# Minibinder variants against dihydrofolate reductase

The target is dihydrofolate reductase from an uncultured bacterium.

Target sequence: MTMISLVAALSANRVIGKDNAMPWHIPEELQLFKSITMGKPIIMGRKTFDAIGRRLLPGRSTIVLTQDQNLHGAGFEIAHSVEEALRLAGDVPEVMVVGGAGIYAQFLPLAHRMYLSFIPQQYDGDAFFPEFAAEEWRKVSEQEHGKFTAVVLEHIQ

Starting binder: NFENEKRLEKYRKMMKRLMKKMFKEFGEELSEEELEELSKKRFEKHKKSFGKIKNPEVAKEYIKRVLDFLLL

Predicted complex (target, then binder):
Amino acid sequence: MTMISLVAALSANRVIGKDNAMPWHIPEELQLFKSITMGKPIIMGRKTFDAIGRRLLPGRSTIVLTQDQNLHGAGFEIAHSVEEALRLAGDVPEVMVVGGAGIYAQFLPLAHRMYLSFIPQQYDGDAFFPEFAAEEWRKVSEQEHGKFTAVVLEHIQ
Amino acid sequence: NFENEKRLEKYRKMMKRLMKKMFKEFGEELSEEELEELSKKRFEKHKKSFGKIKNPEVAKEYIKRVLDFLLL
């Protein structure tokens, strides 16, 4: 059974982006994201895929979840539903959902694990991580990094 | 106007230089063609915001945040 994991960095007010830029610049968090996701399939929305310049991330296969029927290209997979995205990810130990806001919201009800980097400041933003019921999640790891706290949450069955 | 376009050209060149540096530090070296294409496309997407920034140090910090999305 494939583990469905969300990976996100969010501010105290749950901001994950503004104007296709991060509100912060924290290189250590980018390195953590890379280490968490390396070697695993990634699911992202069309807006996020465009925001990263349609770059194919090294060592990580890409599945773009979108309603856009005209998207095409080489080196990535296209899904038009959550079910199709999971089918395209295949029989793998873990699939990584990396945003944006709408994609997190679609996968949150199905997610088994969340890798969340909590940035303690508030920021203006136009994209937000969805609210979730904290009592449904068990903290299995917490690591302080100075500018952020890296937390791993697992869903309580 | 001309002064705005001169300032924007300075920021575009700064973005290209910073992109090359940041990707290399992140362990990913871009070909010259990739660097030119990505920096140009990324700059155009944020050109309106760059037009509002007159301080080069503020522009430099803004560029870093803009480029962080490319470093996933």
């Amino acid at each position: 059974m494939t583990m469905i994991s969300l990976v996100a960095a969010l501010s105290a007010n749950r901001v994950i982006g503004k104007d296709n830029a991060m509100p912060w610049h924290i290189p250590e968090e980018l390195q953590l994201f890379k280490s968490i996701t390396m070697g695993k399939p990634i699911i992202m929305g069309r807006k996020t895929f465009d925001a990263i310049g349609r770059r194919l991330l090294p060592g990580r296969s890409t599945i773009v979840l979108t309603q856009d029927q005209n998207l095409h290209g080489a080196g990535f997979e296209i899904a038009h539903s959550v079910e199709e995205a999971l089918r395209l990810a295949g029989d793998v130990p873990e699939v990584m959902v990396v945003g944006g806001a709408g994609i997190y919201a679609q996968f949150l009800p199905l997610a088994h694990r969340m890798y969340l980097s909590f940035i303690p400041q508030q920021y203006d933003g136009d994209a937000f991580f969805p609210e979730f019921a904290a009592e449904e999640w068990r903290k299995v790891s917490e690591q302080e990094h100075g500018k952020f706290t890296a937390v791993v949450l697992e869903h309580i069955q | 106007n001309f002064e705005n376009e001169k300032r924007l050209e300075k920021y575009r060149k700064m973005m290209k230089r910073l992109m090359k540096k940041m990707f290399k530090e992140f362990g990913e070296e871009l070909s010259e063609e990739e660097l030119e294409e990505l920096s140009k496309k990324r700059f155009e997407k944020h050109k309106k915001s760059f037009g509002k920034i007159k301080n080069p140090e503020v522009a430099k910090e803004y560029i870093k945040r803009v480029l962080d999305f490319l470093l996933l």

None of these binders has been made or assayed, so all structures and outcomes are predictions.

## Helix 3 and the target's Asn20–His25 loop

The swap p.Val58Glu, in binder helix 3, leaves the ranking about the same. Neither side chain holds steady contact with the target, which probably explains why the added charge matters little. The starting binder remains the best design so far.

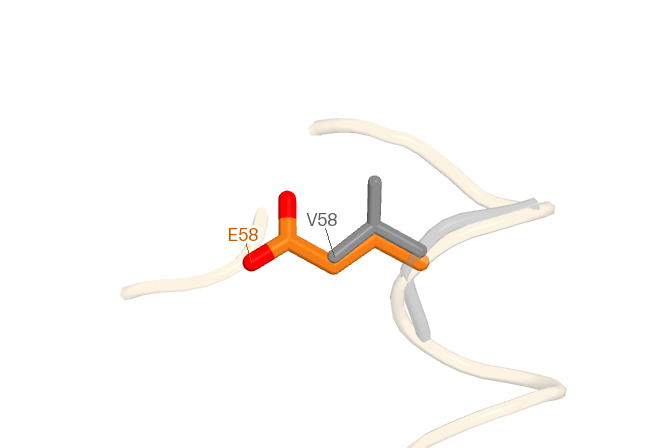
The p.Val58Glu swap, old side chain in gray and new in orange, with no target residue (blue in other close-ups) near enough to draw. In every panel, a dashed line is a polar contact in that particular model; the text goes by what most predictions agree on, which may be fewer bonds.

Combining p.Val66Pro, p.Phe69Leu and p.Leu70Arg ranks far worse and gives no reliable binding pose. Originally, binder Phe69 lies against target Asn20, Ala21 and Met22, and Leu70 against target Ile52. Proline could distort helix 3, or arginine could be repelled by target Arg55, but neither is tested alone.

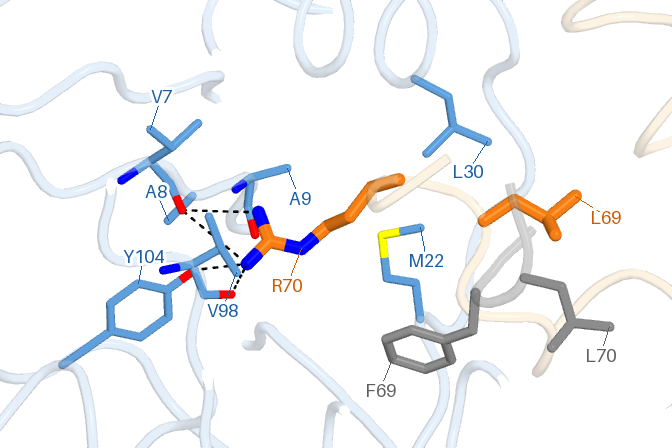
The p.Phe69Leu and p.Leu70Arg swaps, with target residues including Met22, Leu30 and Val98.

A variant with p.Met22Thr and p.Arg42Asn is predicted to weaken binding. Binder Arg42, in helix 2, hydrogen-bonds to the backbone of target Asn20 and Ala51, whereas the shorter asparagine only grazes Ala51. Threonine gives up the faint contact of binder Met22 with target His25. Either loss may contribute.

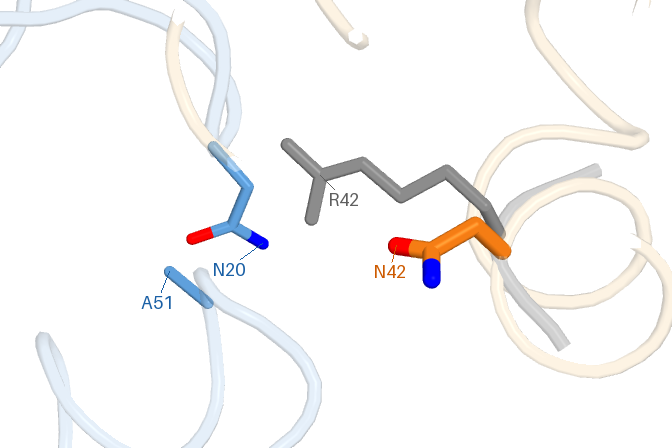
The p.Arg42Asn swap beside target Asn20 and Ala51.

With p.Lys64Arg and p.Phe69Leu, the ranking hardly moves. Arginine rests on target His25 as lysine does. Leucine keeps target Met22 and trades Asn20 and Ala21 for Ala51 and Ile52, suggesting that this site does not need an aromatic ring. Neither swap is kept.

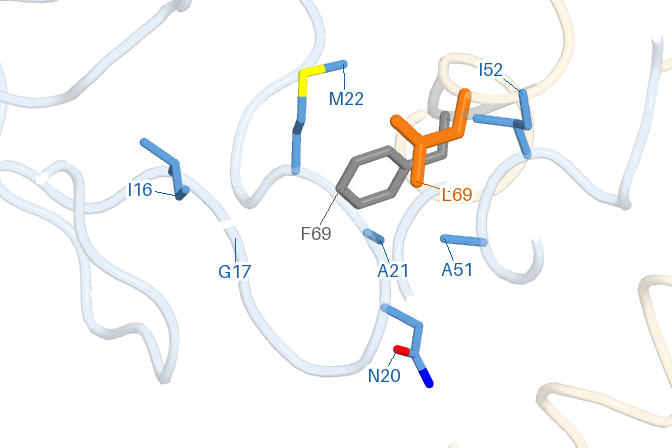
The p.Phe69Leu swap among target Asn20, Ala21, Met22, Ala51 and Ile52.

## Helices 1 and 2 and the end of helix 3

The helix 2 swap p.Leu38Glu ranks lower. Neither residue makes steady target contact, so the effect appears indirect: binder Phe23 loses target Arg55, and Phe26 loses target Leu30 and a backbone hydrogen bond to Lys34. Leucine may help hold helix 1 in place.

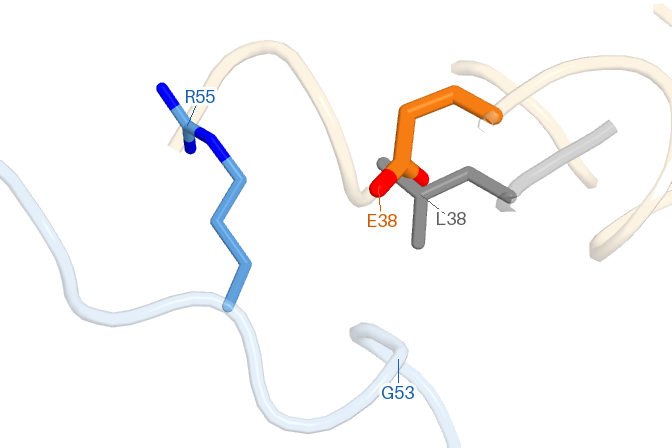
The p.Leu38Glu swap near target Gly53 and Arg55.

Together, p.Phe23Tyr, p.Glu25Leu and p.Asp68Asn rank worse. Binder Asn68 preserves the aspartate's hydrogen bond to target His25 and adds one to the Trp24 backbone. In helix 1, however, Tyr23 no longer lies on target Arg55, and Phe26 leaves target Leu30, Gln31 and Lys34. That loosening is a plausible cause.

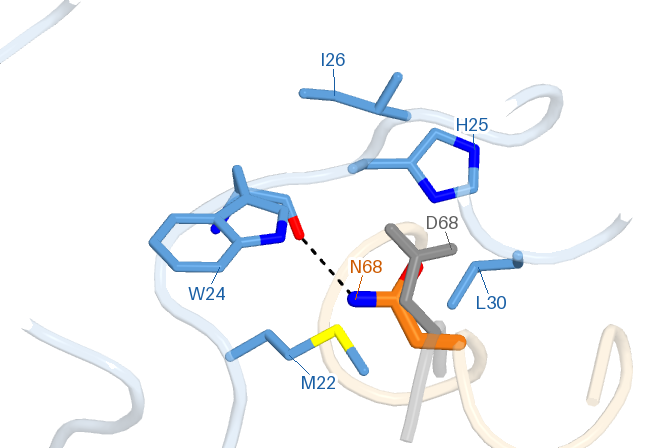
The p.Asp68Asn swap near target Trp24, His25 and Leu30.

Predicted binding weakens sharply with p.Phe26Ser, p.Arg42Asn and p.Leu71Trp, and the binder has no dependable pose. Serine removes the ring that covers target Leu30, Gln31 and Lys34, asparagine shortens a hydrogen-bond donor, and tryptophan adds bulk beside target Leu30. Their effects cannot be separated.

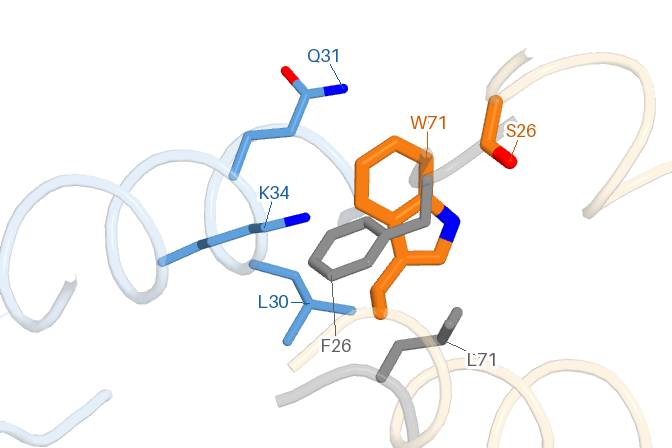
The p.Leu71Trp and p.Phe26Ser swaps with target Leu30, Gln31 and Lys34.

On its own, p.Asp68Ser ranks about level with the best design so far and is not adopted. Serine loses target Leu30 but still touches Met22 and hydrogen-bonds to His25. A small polar group seems sufficient here, without the negative charge.

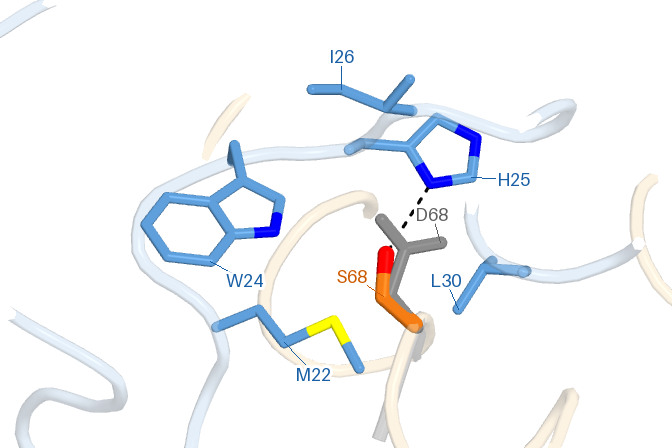
The p.Asp68Ser swap near target Met22, His25 and Leu30.

The pair p.Arg42Lys and p.Arg65Phe ranks far lower, leaving the pose uncertain. Binder Arg65 normally lies along target Met22, Pro23 and Trp24 and hydrogen-bonds to the Met22 backbone. A phenylalanine side chain cannot make that bond, though the lysine may also contribute.

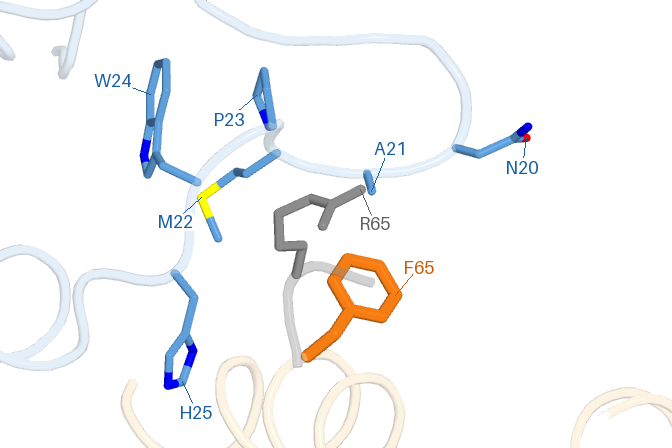
The p.Arg65Phe swap beside the target loop from Asn20 to His25.

## Helix 2 and the sites around target Arg55

The single swap p.Lys45Phe is predicted to strengthen binding. In helix 2, lysine touches only target Asn20, while phenylalanine also reaches Asp50 and Ala51. Its broad ring probably buries more surface between these two target segments. Binder Arg42 shifts to target Asp50 and Gly53, and Tyr62 gains a hydrogen bond to the target's Asp19 backbone. This becomes the best design so far.

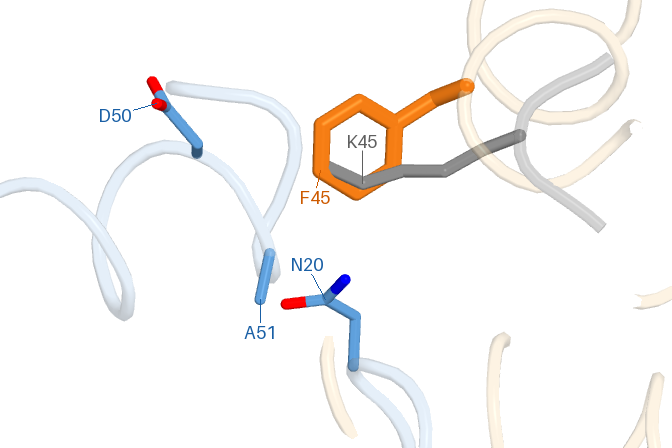
The p.Lys45Phe swap with target Asn20, Asp50 and Ala51.

On that background, p.Glu28Tyr ranks far worse, and no pose can be trusted. Binder Glu28, in the loop after helix 1, forms a salt bridge with target Arg55 that neutral tyrosine cannot replace. This design may depend on that bridge to stay in position.

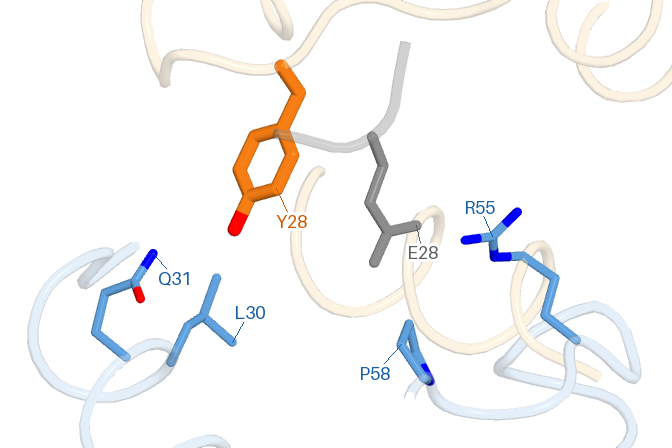
The p.Glu28Tyr variant laid onto the earlier design's pose, with target Leu30, Gln31, Arg55 and Pro58.

Pairing p.Glu28Met with p.Arg65Leu greatly weakens predicted binding. Methionine only brushes target Arg55, while leucine lies on target Pro23, Trp24 and His25 without the hydrogen bond to Met22. Nonpolar side chains seem to be poor substitutes here, although the variant does not show which loss matters more.

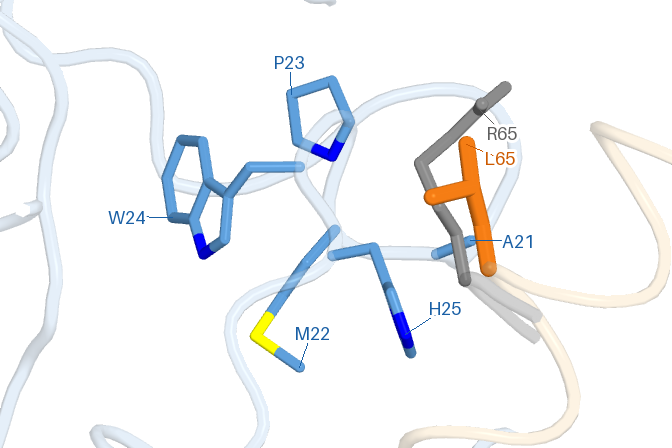
The p.Arg65Leu swap along target Ala21 to His25.

A variant carrying p.Glu28Tyr and p.Phe69Pro ranks much lower. The salt bridge to target Arg55 disappears, and of the phenylalanine's contacts proline retains only target Ile52. Binder Leu70 also loses target Arg55, perhaps because proline disturbs the helix. The tyrosine swap is already costly alone, so proline's share is unclear.

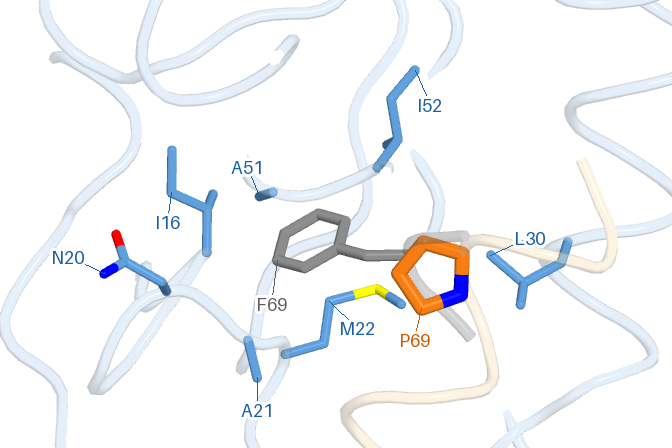
The p.Phe69Pro swap among target Asn20, Ala21, Met22, Ala51 and Ile52.

With p.Phe23Trp, p.Leu38Ile and p.Asp68Phe, the design ranks far worse and lacks a credible pose. Binder positions 23 and 38 both border target Arg55, and phenylalanine at 68 cannot hydrogen-bond to target His25. Crowding by the larger rings is possible, but no swap is isolated.

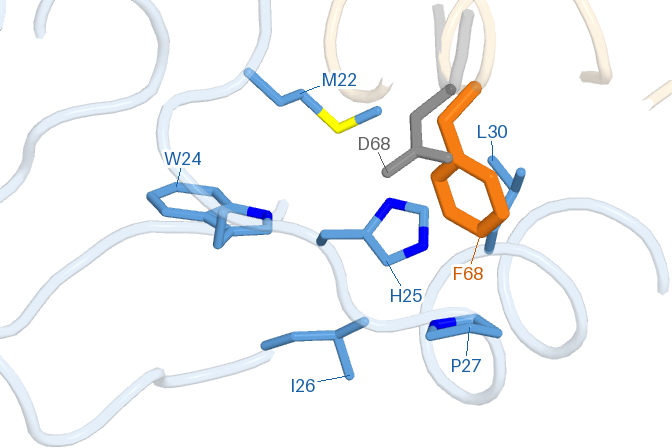
The p.Asp68Phe swap near target Met22, His25 and Leu30.

## The binder's tail and the surface around target Ile52

The combination of p.Gly51Ala, p.Asp68Ser and p.Leu72Arg ranks higher, and all are carried forward. Binder Ser68 keeps the hydrogen bond to target His25. The terminal Arg72 retains leucine's contacts with target Met22 and Phe33 and its backbone bond to Arg60, exchanging Leu30 for Leu57. Binder Ala51 has no steady target contact but may stabilize helix 2. These modest contact changes do not clearly explain the gain.

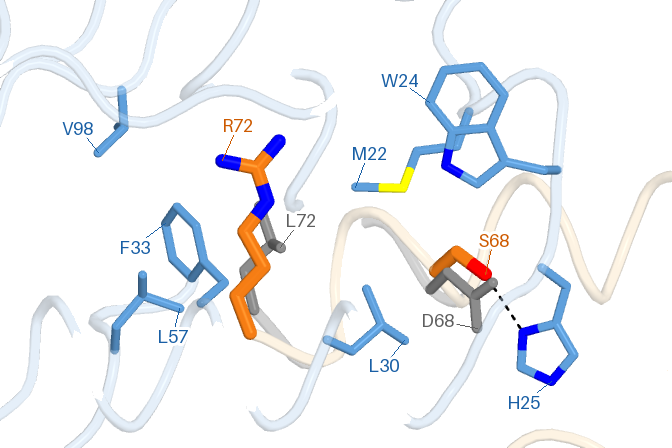
The p.Leu72Arg and p.Asp68Ser swaps, with target residues including Met22, His25, Phe33 and Leu57.

Adding p.Arg42Tyr and p.Ser68Met is predicted to weaken binding. Tyrosine hydrogen-bonds to the backbone of target Ala51 instead of Asp50. Methionine spreads across target Met22, His25, Ile26 and Leu30 but forfeits the His25 hydrogen bond. The extra packing may not repay that loss, though tyrosine could also be responsible.

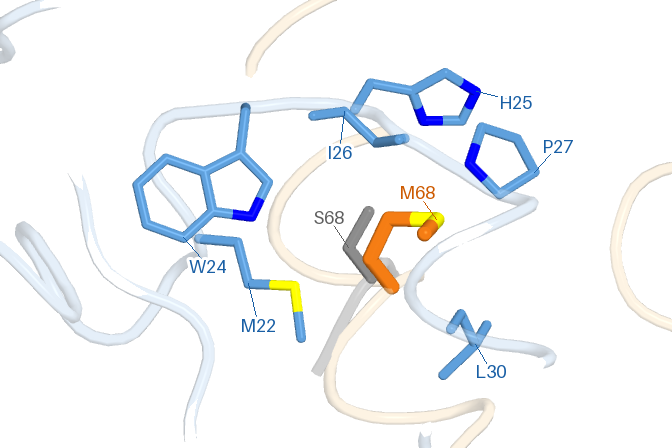
The p.Ser68Met swap near target Met22, His25, Ile26 and Leu30.

The variant with p.Arg42Ile and p.Phe69Met ranks far better and becomes the best design so far. Isoleucine gives up arginine's hydrogen bond to target Asp50 and settles against target Ile52, while methionine reaches the same target residues as phenylalanine. Binder Leu38 and Lys41 now meet target Gly53, with Leu38 also on Arg55. A compact hydrophobe and a flexible one may let the helices sit closer, but neither can take sole credit.

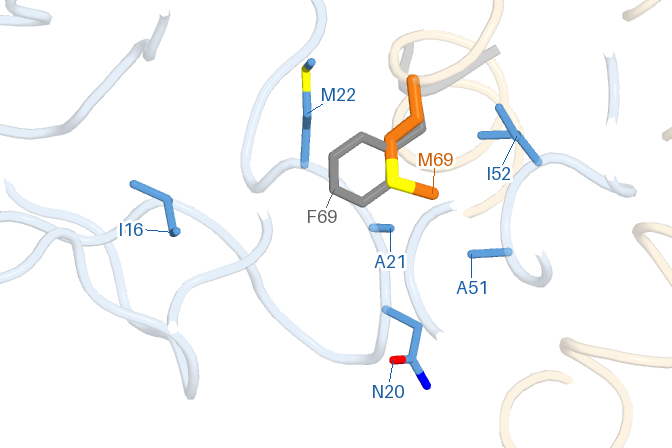
The p.Phe69Met swap among target Asn20, Ala21, Met22, Ala51 and Ile52.

Introducing p.Glu28Tyr with p.Ser49Gln leaves predicted binding about unchanged, and neither is kept. Tyrosine loses the salt bridge to target Arg55 but now lies on Lys34 and Pro58 and hydrogen-bonds to Arg60. Glutamine, in helix 2, rests on target Asp19. The swaps adopted since the earlier tyrosine variants, or glutamine itself, may make the bridge dispensable.

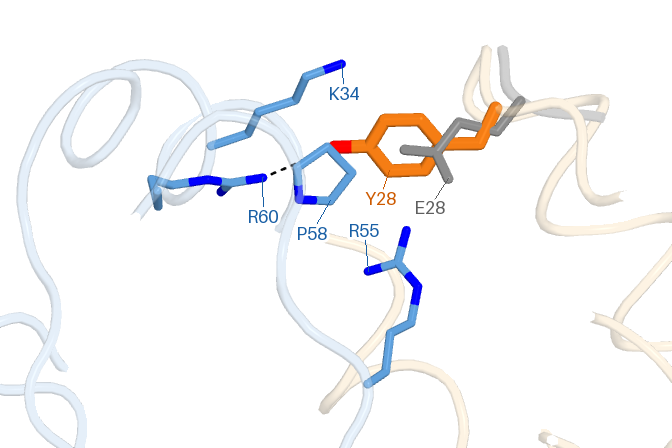
The p.Glu28Tyr swap with target Lys34, Arg55, Pro58 and Arg60.

## The whole interface

The best design overall ranks far better than the start and has a confidently predicted interface. It carries p.Arg42Ile, p.Lys45Phe, p.Gly51Ala, p.Asp68Ser, p.Phe69Met and p.Leu72Arg.

Final binder: NFENEKRLEKYRKMMKRLMKKMFKEFGEELSEEELEELSKKIFEFHKKSFAKIKNPEVAKEYIKRVLSMLLR

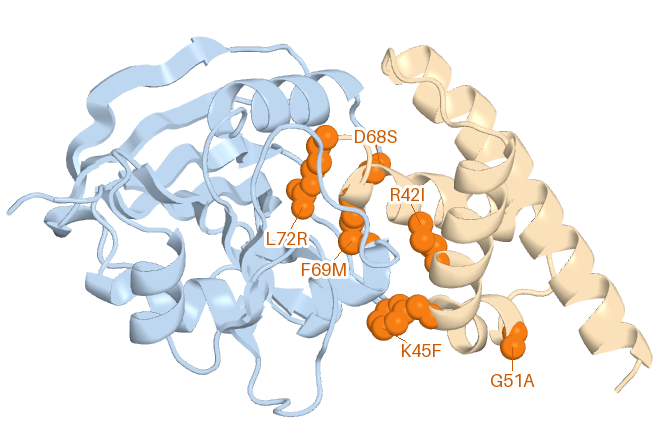
The final complex, with the target pale blue, the binder pale orange and side chains that differ from the start as orange spheres.

The predictions favor hydrophobic coverage of target Asn20–Met22 and Asp50–Ile52. Binder Phe45 has the most direct support, while Ile42 and Met69 are supported as a pair. Binder Phe23 and Leu38 lie against target Arg55, Phe26 covers target Leu30, Gln31 and Lys34, and Arg72 reaches target Met22, Leu30 and Phe33.

Around this packing, the favored polar groups are binder Arg65 for the target's Met22 backbone, a small hydrogen-bonding residue such as Ser68 for target His25, and Glu28 for target Arg55, although the need for that salt bridge depends on the rest of the design.

The predictions argue against glutamate at binder position 38. More tentatively, because these swaps occur only in combinations, they disfavor proline in helix 3, nonpolar residues at 65 or 68, and replacing Phe23 or Phe26.